# Shaping an antibody interface on a coral Pim-2-like kinase

A phenylalanine stands on a helix of the target, with a methionine next to it and several arginines nearby, so that a binder meets hydrophobic surface and positive charge together. The target is a serine/threonine-protein kinase, Pim-2-like, from Scleractinia, and the sequence may represent just one domain. The binder is an antibody Fv. Every structure and binding outcome here is an in silico prediction, not a measurement.

Target: MTPFPGAKIYSAPEALTGNQTVKVDVYSFGVLLCEICIGKLPDPERRTQQVFMVTNRVIRALIRGCLHPDPTARPSMADIIRELEKGV

Starting design: VH: EVQLVESGGGLVQPGGSLRLSCAASGYTYDYFINNWVRQAPGKGLEWVGRINSGTSVTQYSGKFKGRFTISADTSKNTAYLQMNSLRAEDTAVYYCARETMTEDYDLMVWGQGTLVTVSS VL: DIQMTQSPSSLSASVGDRVTITCRSSQSISYLFGYYILEWYQQKPGKAPKLLIYKASSLQSGVPSRFSGSGSGTDFTLTISSLQPEDFATYYCFQYYGDTDTFGQGTKVEIK

Backbone model:
Amino acid sequence: MTPFPGAKIYSAPEALTGNQTVKVDVYSFGVLLCEICIGKLPDPERRTQQVFMVTNRVIRALIRGCLHPDPTARPSMADIIRELEKGV
Amino acid sequence: EVQLVESGGGLVQPGGSLRLSCAASGYTYDYFINNWVRQAPGKGLEWVGRINSGTSVTQYSGKFKGRFTISADTSKNTAYLQMNSLRAEDTAVYYCARETMTEDYDLMVWGQGTLVTVSS
Amino acid sequence: DIQMTQSPSSLSASVGDRVTITCRSSQSISYLFGYYILEWYQQKPGKAPKLLIYKASSLQSGVPSRFSGSGSGTDFTLTISSLQPEDFATYYCFQYYGDTDTFGQGTKVEIK
């Protein structure tokens, strides 16, 4: 169970202090989905602006849910998949 | 505070063209998402389309069948609606509306509208 | 495109009346982690639309508390608990799906 030494630009805030839960992966997914939607490298200092650049308001709202500061307010991966399947 | 001003409306003959502009002030972002909405006299609101100036992605109501084109000049903080092959039924007030960025739920700011009249 | 059908198309009511306007979508509105992406707008003649309700039930800042929104799935309502003279206007529901947005056809409220 080695800590992941990955790029901080994808990491949930609580992961930077060593607090690892499954909801950390949800946050990282939200950052990645935003990058895919807008075609720009994630910038932790500009997250709100980058999320706003997502044109599809349903996908934007999903990303905001994934990026919620409170890990307990974030969706599960199952919820995320279900919403993405609706938008197709 | 974001303020939107539409311009370019006026009287035009059937078959003619007009370009509407939507200029913003108080906008602090590098790009914007601009919607066009129209309202014929005595009728309801009708969404025309939108542009994301950062991605250049456009979306249109299927009703307009390519007669209208939305574009943006991000450096001028201005969006455009190019209307071609105009018909009497295109007579309406044309509003622009932009999503304003928040951390939660993006709200729309509306301009005052500009009147387009298509008449012989 | 999703069709949004408002009912009634128009109504006439007295000051103090409770008014209910309904909006039915042709498909379920997306439920996103505790809210529906559906809005209610008020429009007075010669003016741009004014947002009243967002997320189906959240009251916009500066809007009187006599306005409320409710509903789920395909059926949503705007309620004015005690109609005031300044509430003479046309009301629109509005939703947005991925590529396109749709207004209801509107409900005109006339004060007797």
């Amino acid at each position: 169970m080695t800590p992941f030494p990955g790029a901080k630009i994808y990491s949930a805030p609580e992961a930077l202090t060593g607090n690892q839960t499954v909801k950390v992966d949800v946050y990282s997914f939200g950052v990645l989905l935003c990058e895919i939607c807008i075609g720009k490298l994630p910038d932790p200092e500009r997250r709100t602006q980058q999320v706003f650049m997502v044109t599809n308001r349903v996908i934007r709202a999903l990303i905001r849910g994934c990026l919620h500061p409170d890990p307990t307010a974030r969706p599960s991966m199952a919820d995320i998949i279900r919403e993405l399947e609706k938008g197709v | 505070e974001v303020q939107l001003v539409e311009s370019g409306g006026g009287l035009v003959q059937p078959g003619g063209s007009l370009r509407l502009s939507c200029a913003a002030s108080g906008y602090t972002y590098d790009y914007f998402i601009n919607n066009w909405v129209r309202q014929a006299p005595g009728k309801g609101l009708e969404w025309v389309g939108r542009i994301n100036s950062g991605t250049s992605v456009t979306q249109y109501s299927g009703k307009f069948k390519g007669r209208f084109t939305i574009s943006a000049d991000t450096s001028k903080n201005t969006a455009y609606l190019q209307m071609n092959s105009l018909r009497a039924e295109d007579t309406a007030v044309y509003y622009c509306a932009r999503e304003t960025m928040t951390e939660d739920y993006d709200l729309m700011v509306w301009g005052q509208g500009t009147l387009v009249t298509v008449s012989s | 495109d999703i069709q949004m059908t408002q009912s009634p198309s128009s109504l006439s009511a007295s000051v103090g009346d409770r008014v209910t306007i309904t909006c039915r979508s042709s498909q379920s509105i997306s439920y996103l982690f505790g809210y529906y992406i559906l809005e209610w707008y008020q429009q007075k003649p010669g003016k741009a639309p004014k947002l009243l309700i967002y997320k189906a039930s959240s009251l916009q800042s500066g809007v009187p508390s006599r306005f409320s929104g409710s509903g789920s799935g395909t059926d949503f309502t705007l309620t004015i608990s005690s109609l005031q003279p300044e509430d003479f206007a046309t009301y629109y529901c509005f939703q947005y799906y991925g590529d396109t947005d749709t207004f209801g056809q509107g409900t005109k409220v006339e004060i007797k």

Numbering runs sequentially along each chain, without an antibody numbering scheme. Binder residues are marked heavy or light.

At the start, heavy E99, M101 and D106 in CDR-H3 surround target F52. Heavy E99 forms salt bridges with target R57 and R60, and heavy D106 with R60 and R64. Heavy Y31 rests on target M53, while CDR-L1 covers target V58, L62, P75 and E83.

## Candidate 1

With heavy N52G/T55V/E99N and light Y35L, predicted affinity decreases sharply. The model finds no reliable pose. Heavy N52G removes the side chain that hydrogen-bonds to target T55 and the M53 backbone, and heavy E99N removes the charge facing target R57 and R60. Either loss could matter. The starting design remains the running best.

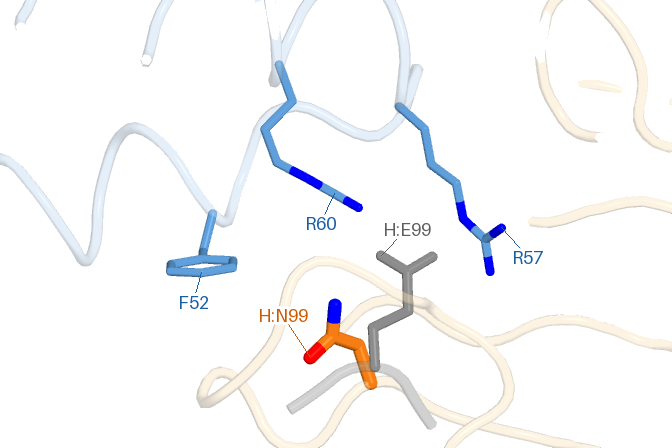
Heavy E99N near target F52, R57 and R60, with the old side chain gray, the new one orange and target residues blue. These views use one predicted model apiece and draw its polar contacts as dashes; a bond that most other predictions lack is treated as absent in the text.

## Candidate 2

Heavy F32Y/G54Y/V57F with light Y96F outperforms the starting design in silico. In CDR-H2, heavy Y54 reaches target I38, K40 and M53, where glycine offered almost nothing, and heavy F57 settles against target T55. Heavy Y32 only grazes target M53, which heavy I33 now contacts, and light F96 keeps its place against target R57. Broader packing plausibly helps, though no single mutation can take the credit. All four carry forward in the new running best.

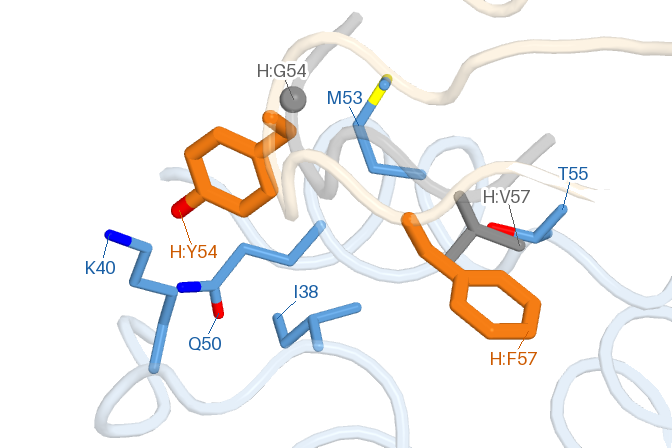
Heavy G54Y/V57F beside target I38, K40, Q50, M53 and T55.

## Candidate 3

Heavy Y32I/T55L with light E39D/F96D lowers predicted affinity. Heavy L55 still touches target I38, and both new light-chain aspartates still meet target R57. However, heavy I33 leaves target M53, heavy Y54 leaves I38, and heavy E99 loses its salt bridge to R57. The cost may lie in disturbed neighbours, but the cause is unclear. The running best stands.

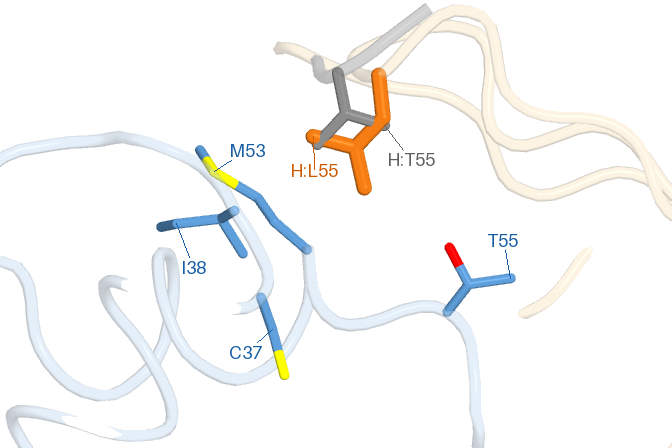
Heavy T55L with target C37, I38, M53 and T55.

## Candidate 4

Heavy F57Y/T100E/D106N with light F33Y underperforms in silico and is set aside. Neutral heavy N106 trades salt bridges to target R60 and R64 for a hydrogen bond to R64, probably a poor exchange on this basic surface. Heavy Y57 also loses target T55, while light Y33 gives up target L62 and bonds to the A73 backbone. Heavy R50 comes near target R57, a potentially repulsive pairing.

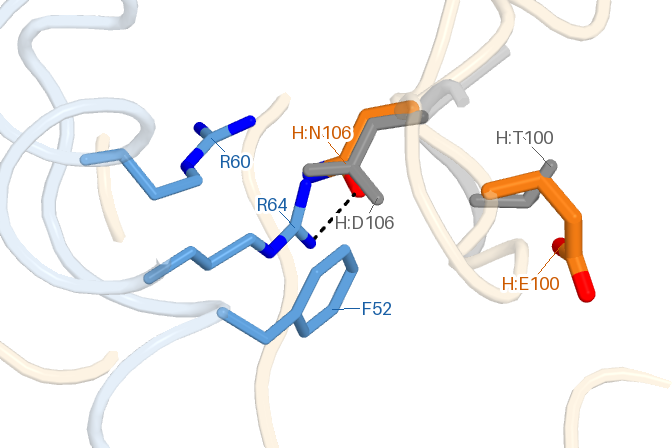
Heavy D106N/T100E near target F52, R60 and R64.

## Candidate 5

Predicted affinity decreases steeply with heavy Y27L/D106K and light L32H/F94W. Lysine at heavy 106 keeps none of the aspartate's contacts with target F52, R60 and R64. Placing positive charge beside arginines is the likeliest problem, although the other mutations may contribute. Light H32 gains a hydrogen bond from its backbone to target E83, which does not rescue the candidate.

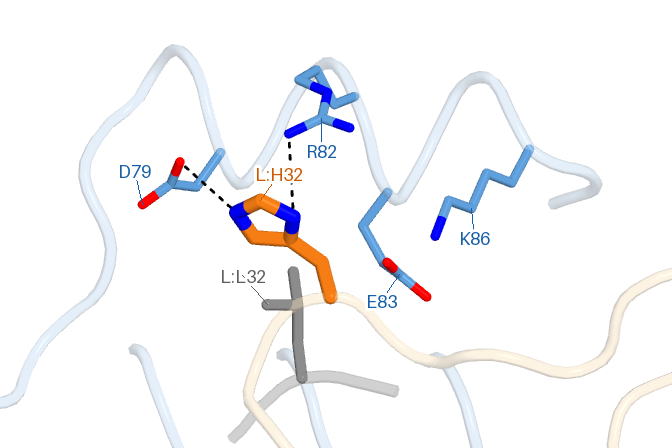
Light L32H alongside target D79, R82, E83 and K86.

## Candidate 6

Heavy T55Y alone underperforms the running best by a wide margin in silico. The tyrosine keeps the threonine's contact with target I38 and adds a hydrogen bond to its backbone. Yet heavy Y54 loses target I38, heavy I33 loses M53, and heavy E99 loses its bridge to R57. A bulky ring here seems to unsettle its neighbours more than the new bond repays, so threonine stays.

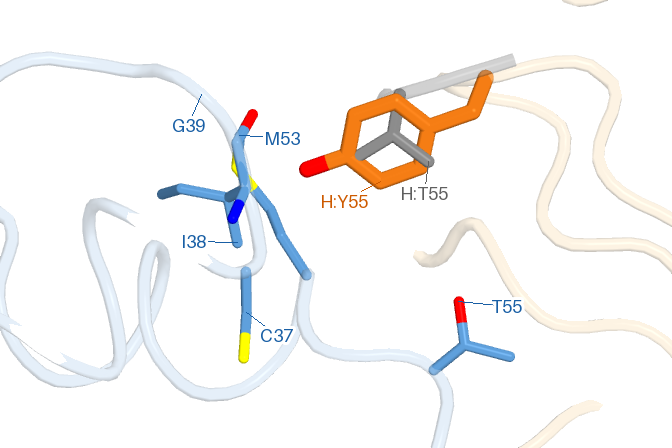
Heavy T55Y near target C37, I38, G39, M53 and T55.

## Candidate 7

Heavy Y54G/T100V with light Y35D/D99N leaves predicted affinity about unchanged. The packing of heavy Y54 on target I38, K40 and M53 largely disappears, and the other mutated positions have little or no target contact. Meanwhile heavy D30 pairs with target R46, and heavy R50 and N52 pack against target T55. These gains may compensate, suggesting that the tyrosine is dispensable in some settings. The running best is retained.

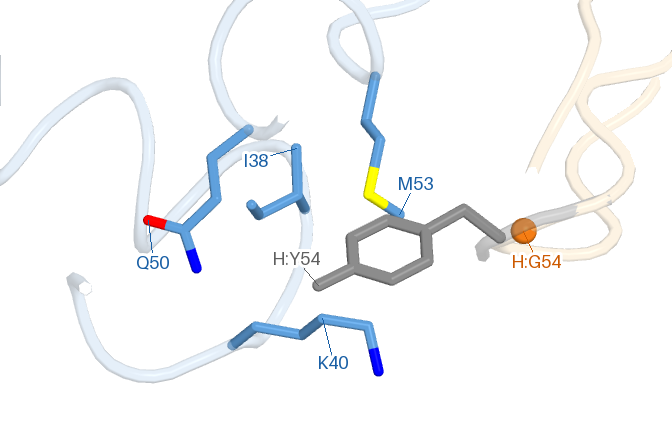
Heavy Y54G beside target I38, K40, Q50 and M53.

## Candidate 8

Heavy E99D performs about level with the running best in silico. The shorter acid no longer reaches target R57 but keeps the contact with F52 and the salt bridge to R60. Its reach to R57 therefore appears to matter little. With no gain, glutamate stays.

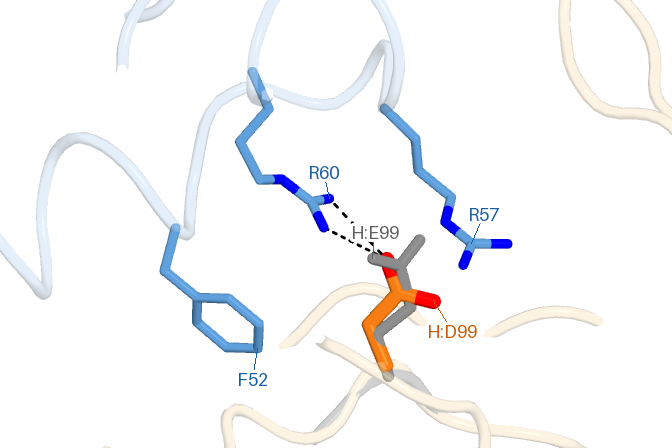
Heavy E99D with target F52, R57 and R60.

## Candidate 9

For heavy Y32F/Y54G with light F33G/F96Y, predicted affinity decreases. Three mutations restore starting residues, while light F33G strips away the ring lying on target L62 and P75. Heavy G54 makes no lasting contact, and light L32 loses target E83. Since candidate 7 tolerates heavy Y54G, suspicion falls on light F33G or on the combined loss of both rings. None is kept.

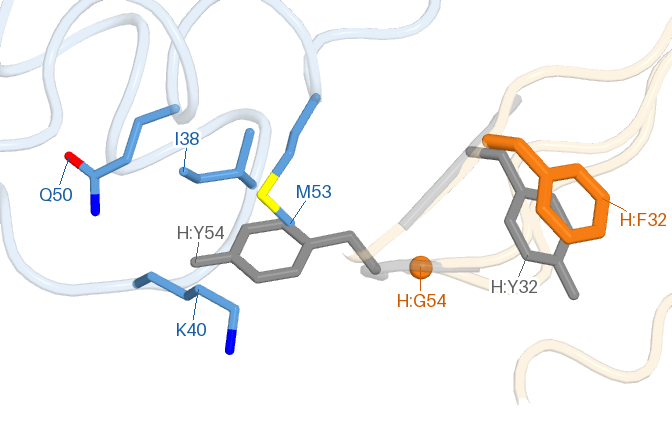
Heavy Y54G/Y32F near target I38, K40, Q50 and M53.

## Candidate 10

The single mutation heavy Y31V brings a large decrease in predicted affinity. This CDR-H1 valine still touches target M53 and even adds F52, but heavy I33 and Y54 both lose M53, and Y54 also leaves target I38. The tyrosine, which is retained, probably helps organize the packing around the methionine in a way that a small branched side chain cannot.

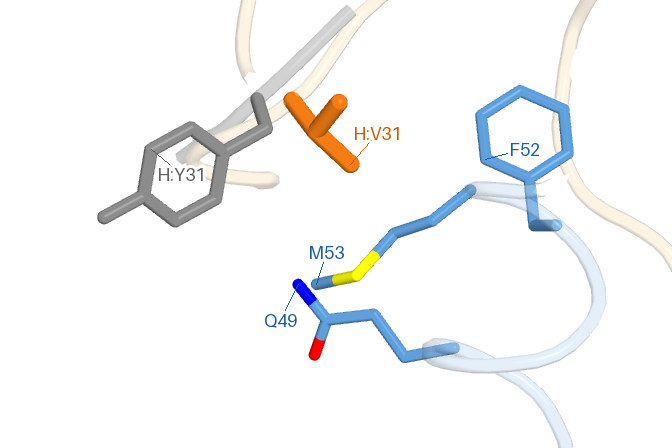
Heavy Y31V beside target Q49, F52 and M53.

## Candidate 11

Heavy Y32Q/Y54L/Q59L with light F33H badly underperforms in silico and is discarded. No dependable pose emerges, so its contacts cannot be read. The mutations remove the heavy-chain ring on target I38, K40 and M53 and make the light-chain ring on L62 and P75 more polar. Weakening both areas together is a possible explanation.

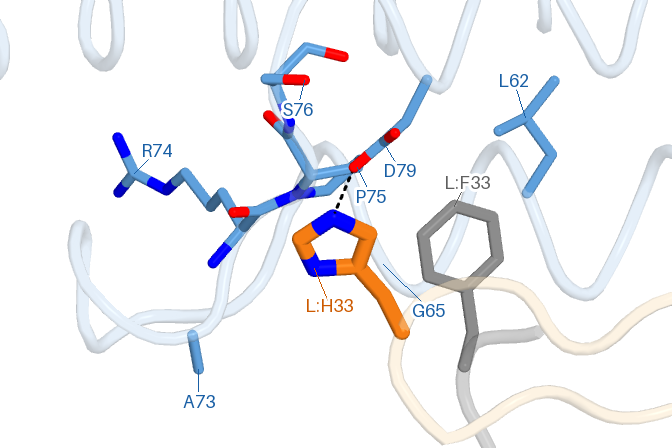
Light F33H near target L62, G65, A73, R74, P75, S76 and D79.

## Candidate 12

With light I37A, predicted affinity increases. The isoleucine packs against target V58, whereas alanine scarcely reaches it. Light F33, in the same loop, now packs on target E83 and hydrogen-bonds to it through the backbone. Removing bulk may let CDR-L1 seat more favorably. Heavy E99 loses its bridge to target R57, again with no evident penalty. The mutation carries forward in the new running best.

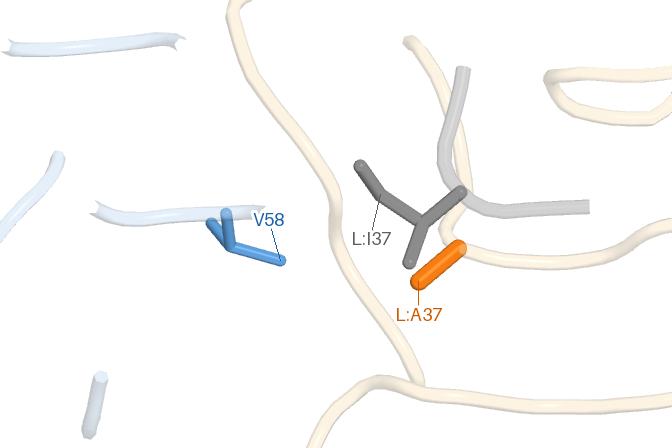
Light I37A next to target V58.

## Candidate 13

Heavy T55E/E99L/D106L with light F33W sharply reduces predicted affinity, and no credible pose is found. The leucines eliminate both CDR-H3 acids that pair with target R60 and R64, and hydrophobic bulk cannot supply that attraction. Heavy E55 also introduces charge at a position facing target I38, and light W33 enlarges the ring beside P75 and E83. The blame cannot be divided, and the running best holds.

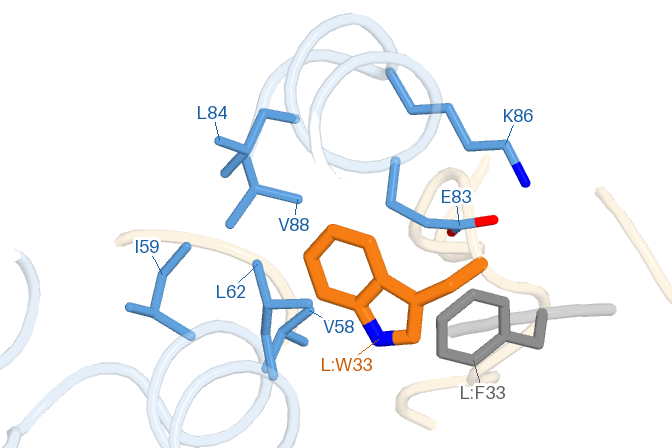
Light F33W, with the variant laid onto the earlier design's pose, near target V58, I59, L62, E83, L84, K86 and V88.

## Candidate 14

Heavy Y54F underperforms the running best in silico. Phenylalanine preserves the packing on target I38, K40 and M53 but lacks the hydroxyl that hydrogen-bonds to Q50 in the running best. Heavy I33 also slips off target M53. The hydroxyl seems useful in this setting, even though candidate 7 manages without the whole side chain. Tyrosine stays.

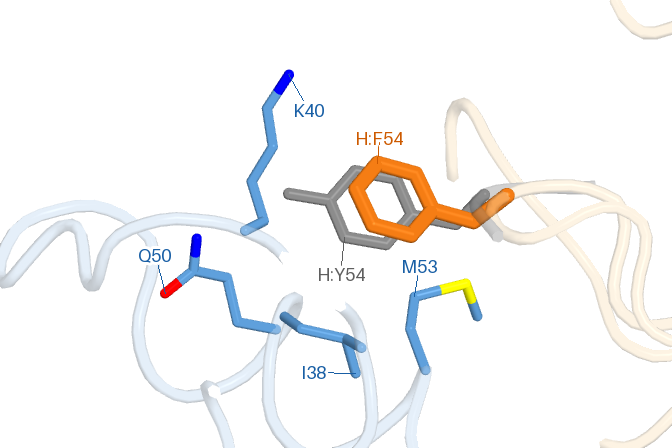
Heavy Y54F with target I38, K40, Q50 and M53.

## Candidate 15

Under heavy Y31I/Y32W/E99N/D106R, predicted affinity decreases greatly. The model cannot place this candidate with confidence. It removes the heavy Y31 ring from target M53, neutralizes heavy 99 and reverses the charge at heavy 106, opposite target R60 and R64. Each echoes an earlier loss, though their separate effects here are unknown.

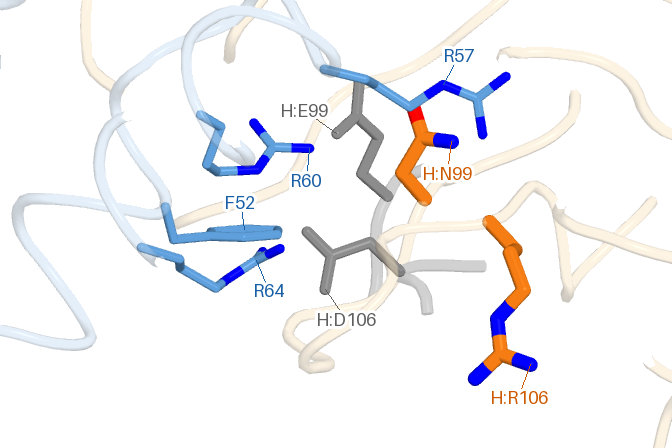
Heavy D106R/E99N near target F52, R57, R60 and R64.

## The final design

Candidate 12 is the best overall, combining heavy F32Y/G54Y/V57F with light I37A/Y96F. It far outperforms the starting design in silico, and its interface is modelled with confidence.

Final design: VH: EVQLVESGGGLVQPGGSLRLSCAASGYTYDYYINNWVRQAPGKGLEWVGRINSYTSFTQYSGKFKGRFTISADTSKNTAYLQMNSLRAEDTAVYYCARETMTEDYDLMVWGQGTLVTVSS VL: DIQMTQSPSSLSASVGDRVTITCRSSQSISYLFGYYALEWYQQKPGKAPKLLIYKASSLQSGVPSRFSGSGSGTDFTLTISSLQPEDFATYYCFQFYGDTDTFGQGTKVEIK

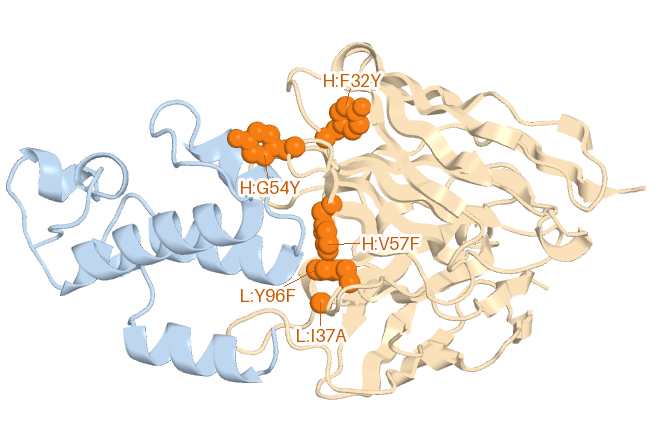
The whole final complex, with the target pale blue, the binder pale orange and side chains that differ from the start as orange spheres.

## What the predictions favor

Around target F52, R60 and R64, the predictions favor acids at heavy 99 and 106, with heavy M101 packing on the phenylalanine. Glutamate and aspartate both serve at heavy 99. Every candidate that removes either charge fares worse, although each also carries other mutations. Target R57 is met by light E39, light F96 and heavy Y105, and needs no salt bridge from heavy 99.

Around target M53 and I38, the favored arrangement is tyrosine at heavy 31, compact threonine at heavy 55 and, less strictly, tyrosine at heavy 54, whose hydroxyl reaches target Q50. On the light chain, phenylalanine at 33 lies against target P75 and E83, and small alanine is preferred to isoleucine at 37.

The changes to avoid are neutral or positive replacements for the CDR-H3 acids, a small branched residue at heavy 31, a large ring at heavy 55, and stripping the aromatic contacts at heavy 54 and light 33 together.